# Substitutions in a minibinder against a Brevundimonas glyoxalase

The target was a glyoxalase from an unclassified Brevundimonas.

Target sequence: MLKDFDAVAIIAVSDTERARVFYTDVLGLDAPEDGPGGSLAFKTGGVTLLVYPSEFAGTNKANAVVFGVEGIEAIVAALQAKGAAFATYPAMGMTMDGPIHVSGEVKLVWVKDPDGNLIHLNQGMG

Starting binder sequence: QKLKYDESDYEELEKLTIGELLEILSKLKKKNPKKFPFSPFDFMPFDEENLEDNKKAIIDYIIKGSQ

The predicted pose of the binder on its target:
Amino acid sequence: MLKDFDAVAIIAVSDTERARVFYTDVLGLDAPEDGPGGSLAFKTGGVTLLVYPSEFAGTNKANAVVFGVEGIEAIVAALQAKGAAFATYPAMGMTMDGPIHVSGEVKLVWVKDPDGNLIHLNQGMG
Amino acid sequence: QKLKYDESDYEELEKLTIGELLEILSKLKKKNPKKFPFSPFDFMPFDEENLEDNKKAIIDYIIKGSQ
């Protein structure tokens, strides 16, 4: 049964070298392993995040990947220093602290990669 | 302050913002992590086109986990 097998998270991008720079230099992931077909395999925590070239890059308006984090303010400050773009959702009725949506101890951030893939970071949900 | 919800609370919860609902869920998860094993972000897309549906799903999760 599938419960006994590891899954791989995959993200479609339009330019793998641009993505390599973003995911290492901006997001701070370790250098990926190059895979077949121009794919890039990043290790994050205990899992693999596979970035692959596709004509469908940027067509998903939902979260592409989610990180439950600690120290979200420091992470966002580092992302901002690297020039990362963010998405904001004022209809959620949360207080904004720069790109951070705040309600009590709940803190939410959406980072956009160069294709507009949404990388969601949350704190206080877990 | 309220840490248990049922179907009679649906209209009250519907009046809250997503942020307020997420605060409630955060407190419920702290009290009963086994009844609320997921973040809503583990099973729902979030973007502006889906916020109303996401809100309803958060409310349903709060009520179901409180049973």
């Amino acid at each position: 049964m599938l419960k006994d097998f590891d899954a791989v998270a995959i993200i479609a991008v339009s330019d793998t070298e641009r993505a390599r720079v973003f995911y290492t230099d901006v997001l701070g992931l370790d250098a990926p392993e190059d895979g077949p077909g121009g794919s890039l395999a990043f290790k994050t925590g205990g899992v693999t995040l596979l970035v692959y070239p596709s004509e469908f890059a940027g067509t998903n308006k939902a979260n592409a990947v989610v990180f439950g984090v600690e120290g979200i303010e420091a992470i966002v400050a580092a992302l901002q220093a690297k020039g990362a773009a963010f998405a904001t959702y004022p209809a959620m009725g949360m207080t904004m602290d720069g790109p951070i949506h705040v309600s009590g101890e709940v803190k939410l951030v959406w980072v956009k990669d160069p294709d507009g893939n949404l990388i969601h970071l949350n704190q206080g949900m877990g | 302050q309220k840490l248990k919800y049922d179907e009679s609370d649906y209209e009250e919860l519907e009046k809250l913002t997503i942020g307020e609902l997420l605060e409630i869920l955060s407190k419920l998860k702290k009290k009963n992590p086994k009844k609320f094993p997921f973040s809503p972000f583990d099973f729902m897309p979030f973007d502006e086109e889906n916020l109303e549906d996401n809100k309803k799903a958060i409310i349903d999760y709060i009520i179901k986990g409180s049973q």

All structures and binding outcomes here came from prediction, not measurement.

## Lysine 30 to tyrosine, methionine 44 to leucine

In the starting binder, the first template for substitutions, Lys30 formed a salt bridge with the target's Glu105, while Met44 had no stable contact. Predicted binding was essentially unchanged, so the template stayed. Tyr30 lost the bridge and Leu44 only grazed the target's Asn63. The bridge may have been dispensable, or its loss offset elsewhere.

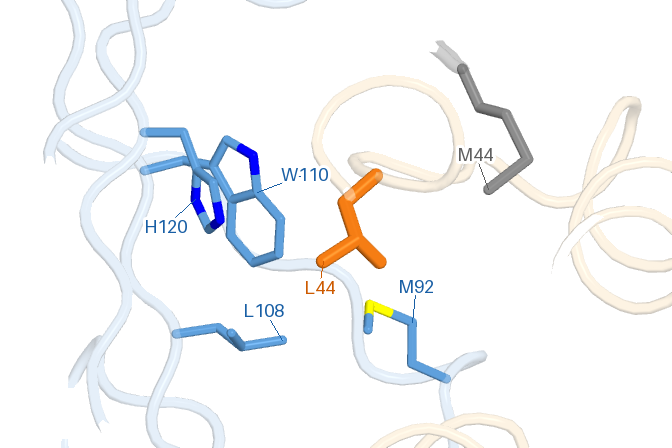
Methionine 44 to leucine near the target's Met92, Leu108, Trp110 and His120, with the old binder overlaid on the new pose, the old side chain gray, the new orange and target residues blue. These views use one predicted model apiece and draw its polar contacts as dashes; a bond that most other predictions lack is treated as absent in the text.

## Serine 39 to tyrosine

The binder's Ser39, in a loop, just reached the target's Asn122 and Met125. The design was a better predicted binder and became the template. Tyr39 packed against both residues and the target's His120, to which it also hydrogen bonded. Its ring probably covered strand surface that serine was too short to reach.

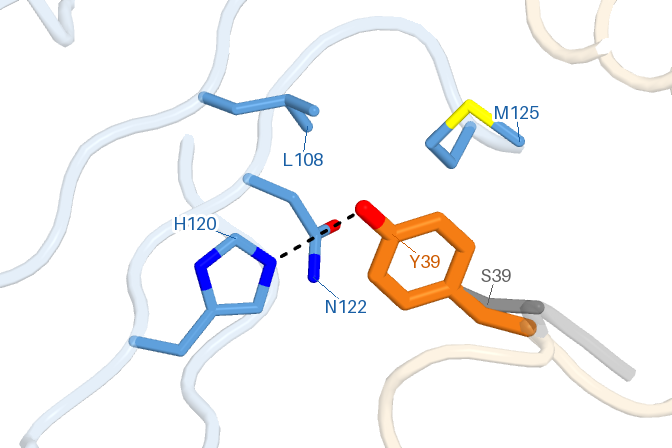
Serine 39 to tyrosine, with the target's Leu108, His120, Asn122 and Met125.

## Serine 26 to aspartate

From the binder's second helix, Ser26 hydrogen bonded to the backbone of the target's Gly124 and lay against Met125. Computed binding went down sharply. Asp26 lost the bond, and the binder's Leu25 and Lys29 left the target's Met125. A bulkier, charged group probably fitted poorly so near the target's backbone.

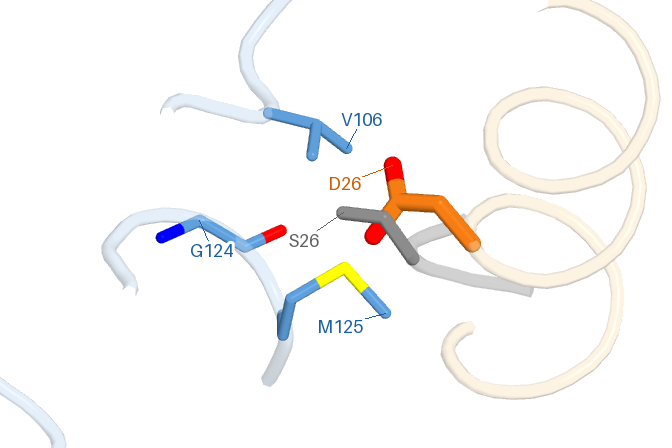
Serine 26 to aspartate, with the target's Val106, Gly124 and Met125.

## Isoleucine 18 to alanine, aspartate 42 to phenylalanine

Ile18, in the second helix, rested on the target's Met92, and the loop residue Asp42 brushed its Val66. Predicted affinity increased, and both substitutions entered the template. Ala18 still touched the target's Met92 and added a backbone hydrogen bond to it, while Phe42 packed against its His120. A closer helix approach or a ring replacing a charge could have helped, but their effects were not separated.

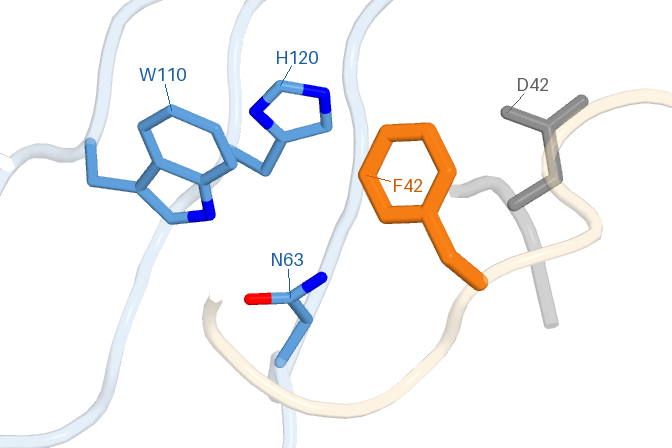
Aspartate 42 to phenylalanine, old binder overlaid on the new pose, with the target's Asn63, Trp110 and His120.

## Glutamate 23 to glutamine, proline 45 to glutamine

Helical Glu23 hydrogen bonded to the target's Ser103, and the loop's Pro45 lay against its Ala62, Tyr89 and Leu118. The pair brought a predicted loss and was dropped. Gln23 kept its bond. Gln45 bonded to the backbone of the target's Lys61 but left Tyr89 and Leu118. Losing proline's nonpolar packing and rigidity may have mattered, as might losing the glutamate's charge.

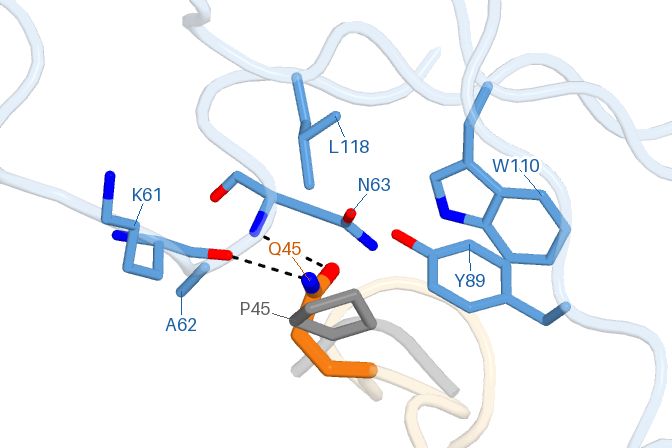
Proline 45 to glutamine, with the target's Lys61, Ala62, Tyr89 and Leu118.

## Leucine 22 to methionine

Leu22, on the second helix, lightly touched the target's Met92, Val106, Leu108 and Met125. This design was predicted to bind worse, although Met22 packed more fully against the last three. The binder's Lys29 lost the target's Gly126, hinting that the longer side chain disturbed the helix's fit.

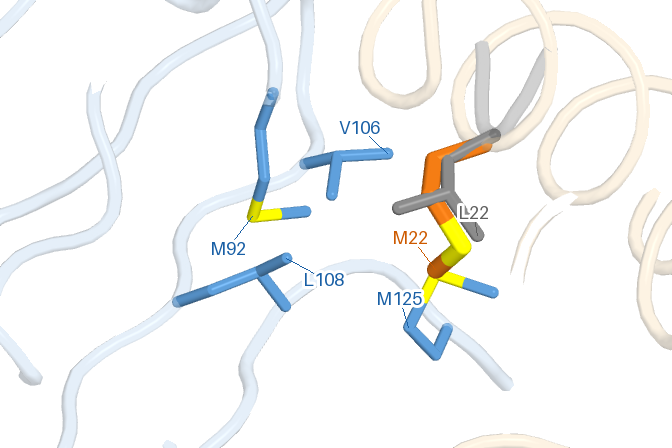
Leucine 22 to methionine, with the target's Met92, Val106, Leu108 and Met125.

## Phenylalanine 46 to tyrosine, glutamate 49 to methionine

The loop's Phe46 sat against the target's Tyr89, Met92 and Trp110, whereas Glu49 had no lasting partner. Computed binding went down. Tyr46 kept the same neighbours and Met49 found none, so the contacts did not explain the result.

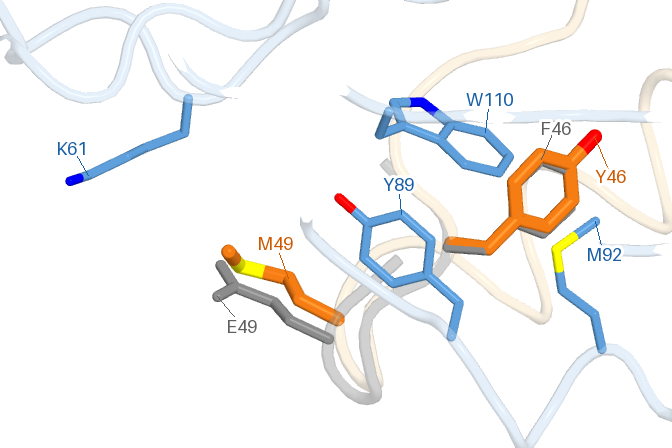
Phenylalanine 46 to tyrosine and glutamate 49 to methionine, with the target's Lys61, Tyr89, Met92 and Trp110.

## Leucine 22 to phenylalanine

The template still had Leu22, loosely touching the nonpolar patch around the target's Leu108. The substitution gave a poorer predicted binder. Phe22 packed against the target's Met92, Leu108 and Met125, but as with methionine, fuller contact did not help. Leucine's shape probably suited the available space better.

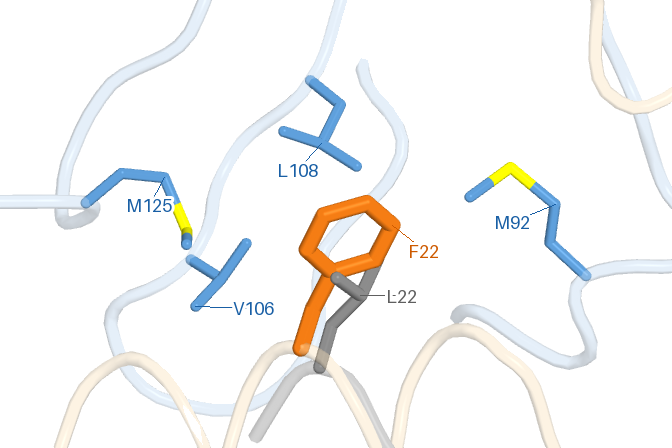
Leucine 22 to phenylalanine, with the target's Met92, Val106, Leu108 and Met125.

## Leucine 22 to tyrosine, phenylalanine 46 to tyrosine

Both original residues bordered the target's Met92, Leu22 lightly and Phe46 closely. Predicted affinity decreased greatly. Tyr22 packed much as phenylalanine had, while Tyr46 left the target's Met92 and Trp110 and only skimmed Lys61, Tyr89 and Leu118. Two enlarged, more polar side chains may have crowded this nonpolar region.

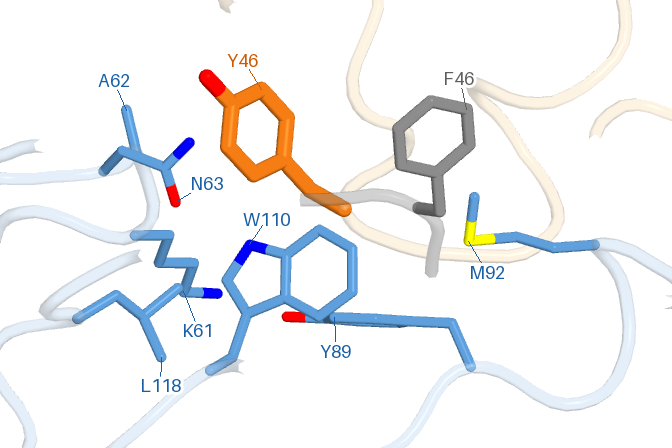
Phenylalanine 46 to tyrosine, with the target's Lys61, Tyr89, Met92, Trp110 and Leu118.

## Alanine 18 to valine, lysine 29 to leucine

Ala18 touched the target's Met92 and shared a backbone hydrogen bond with it, while Lys29, farther along the helix, lay across the target's Met125 and Gly126. The result was a predicted loss. Val18 kept both interactions, but Leu29 no longer reached Gly126. Either lysine's lost reach or valine's branching, which helices tolerate poorly, could have contributed.

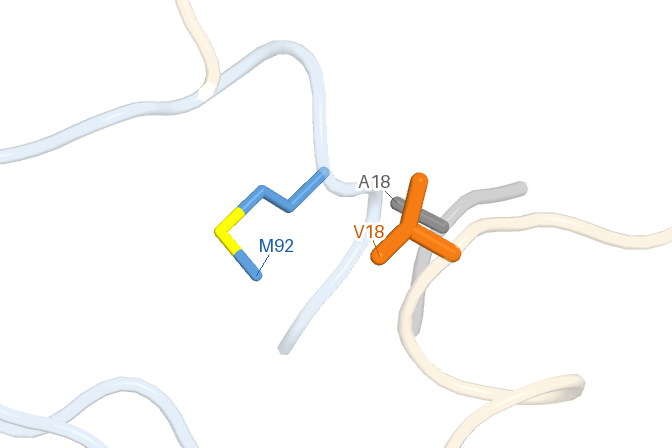
Alanine 18 to valine, with the target's Met92.

## Glutamate 23 to aspartate, leucine 51 to tryptophan

Glu23 supplied a hydrogen bond to the target's Ser103, and Leu51, in the third helix, touched its Ala91. The design was predicted to bind much worse. Asp23 lost the bond, probably through being shorter. Trp51 added contact with the target's Met92, but the binder's Leu25, Met44 and Pro45 lost contacts, suggesting a shifted fit that either substitution could have caused.

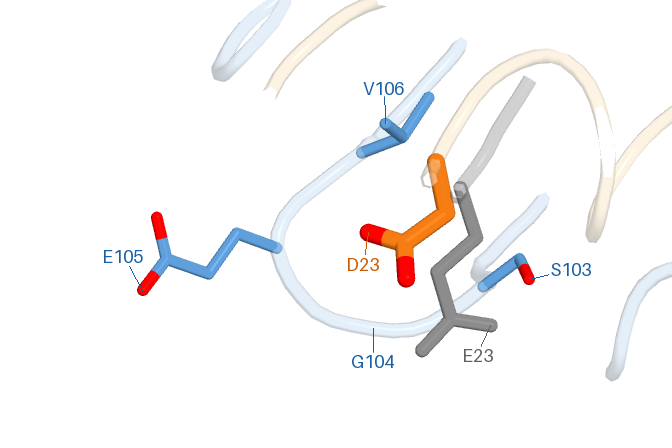
Glutamate 23 to aspartate, with the target's Ser103, Gly104, Glu105 and Val106.

## Serine 26 to lysine

The template's Ser26 hydrogen bonded to the backbone of the target's Gly124. A large predicted loss followed, even though Lys26 kept that bond and added a salt bridge to the target's Glu105. As with aspartate, the binder's Leu25 and Lys29 came off the target's Met125. A small residue here apparently let the helix lie close.

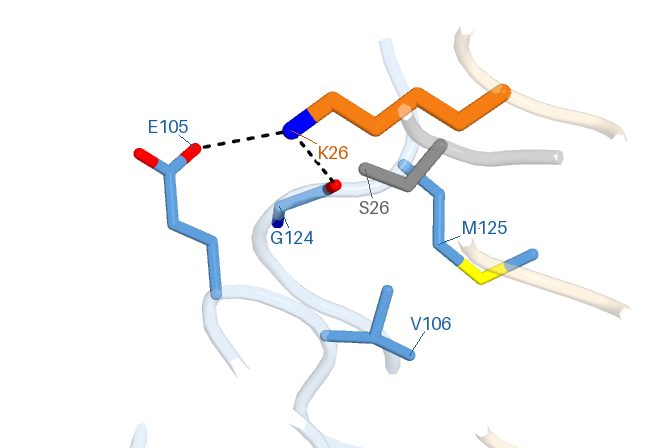
Serine 26 to lysine, with the target's Glu105, Val106, Gly124 and Met125.

## Phenylalanine 43 to lysine

The loop's Phe43 hydrogen bonded to the target's Asn63 through its backbone. Computed binding went up, making this design the template. Lys43 had no persistent target contact, but the binder's Pro40 gained the target's Met125, Met44 gained Tyr89 and Glu23 gained Gly104. Other contacts disappeared, including the binder's Phe46 with the target's Trp110. Any benefit was probably indirect, through a resettled loop.

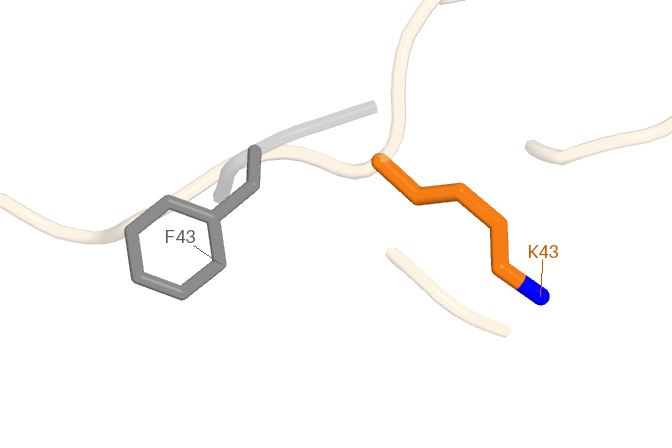
Phenylalanine 43 to lysine, old binder overlaid on the new pose, with no target residue near enough to draw.

## Lysine 30 to threonine, methionine 44 to phenylalanine

Lys30 paired with the target's Glu105, and Met44 now nestled against its Ala62, Asn63, Tyr89 and Trp110. This was a poorer predicted binder. Thr30 lost the salt bridge and Phe44 lost Tyr89. Since an earlier design had shed the bridge without net cost, the rigid ring at 44 was a plausible cause, though it was not tested alone.

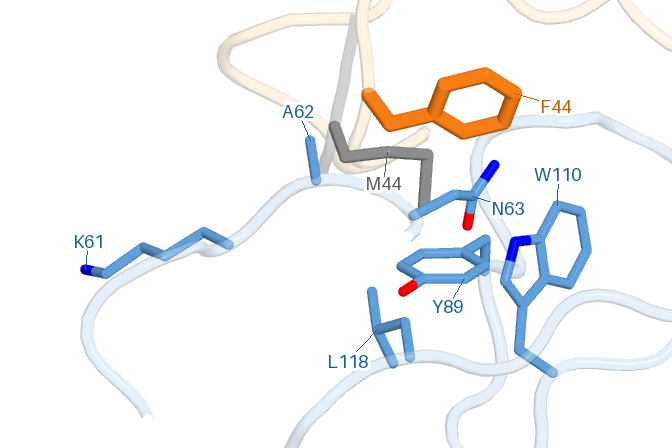
Methionine 44 to phenylalanine, with the target's Ala62, Asn63, Tyr89 and Trp110.

## Threonine 17 to asparagine, alanine 18 to glutamate

At the start of the second helix, Thr17 touched the target's Gly93 and Ala18 its Met92. Predicted affinity decreased steeply. Both contacts survived, and Asn17 even added a hydrogen bond to the Gly93 backbone, so the contacts explained little. Placing glutamate's charge against a nonpolar methionine may have been costly.

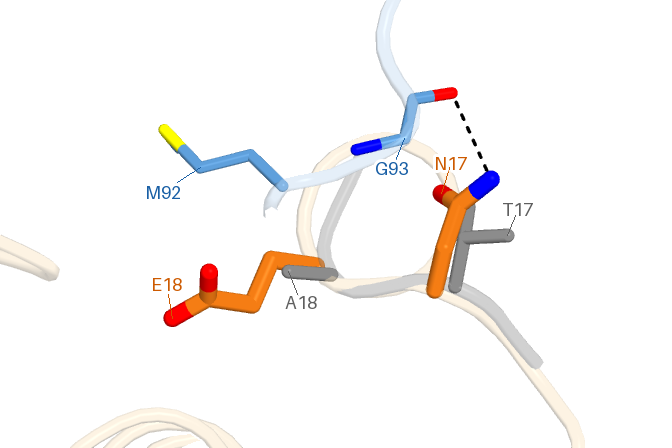
Threonine 17 to asparagine and alanine 18 to glutamate, with the target's Met92 and Gly93.

## Alanine 18 to methionine, tyrosine 39 to histidine

Ala18 held its backbone bond to the target's Met92, while Tyr39 spanned the target's Val66, His120, Asn122 and Met125, hydrogen bonding to His120. The design was a far poorer predicted binder. Met18 lost the backbone bond, and His39 touched only Asn122, now its hydrogen-bond partner. Extra bulk at 18 and reduced coverage at 39 could each have hurt.

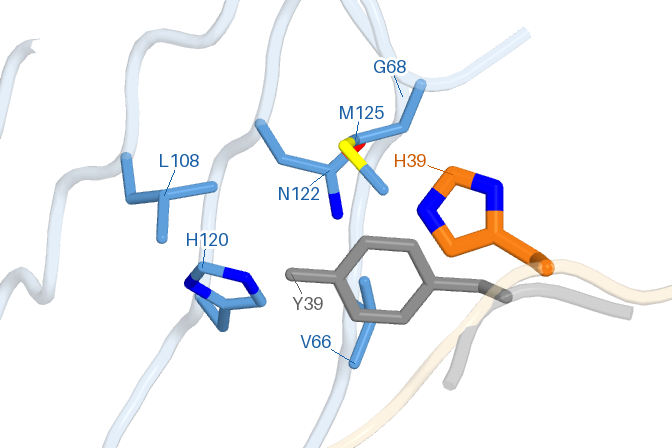
Tyrosine 39 to histidine, with the target's Val66, His120, Asn122 and Met125.

## The final design

The best design carried four substitutions: isoleucine 18 to alanine, serine 39 to tyrosine, aspartate 42 to phenylalanine and phenylalanine 43 to lysine. It was predicted to bind far better than the starting binder, with a confidently modelled interface.

Final binder sequence: QKLKYDESDYEELEKLTAGELLEILSKLKKKNPKKFPFYPFFKMPFDEENLEDNKKAIIDYIIKGSQ

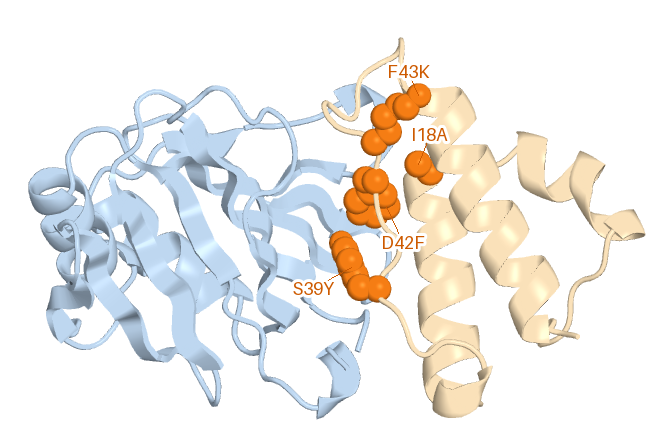
The final complex, with the target pale blue, the binder pale orange and side chains differing from the start as orange spheres.

## What the predictions favored against this target

The predictions favored a closely seated helix. The binder's Ala18 and Gly19 made backbone bonds to the target's Met92, Glu23 reached its Ser103, and Ser26 bonded to its Gly124 backbone, with Leu25 and Lys29 resting on its Met125. Small serine at 26 and leucine at 22 each beat the larger residues tried alone. Alanine at 18 and glutamate at 23 also looked preferable, though only from paired substitutions.

In the binder's loop, the predictions favored tyrosine at 39, covering the target's His120, Asn122 and Met125, and lysine over phenylalanine at 43. With less direct evidence, they favored nonpolar Phe42, Met44, Pro45 and Phe46 over the surface formed by the target's Tyr89, Met92 and Trp110.

The changes to avoid were bulk or charge at 26, enlargement at 22, and probably anything bigger than alanine at 18 or a hydroxyl on the ring at 46. Extra contacts often failed to improve predicted binding, especially when neighbouring residues lost theirs.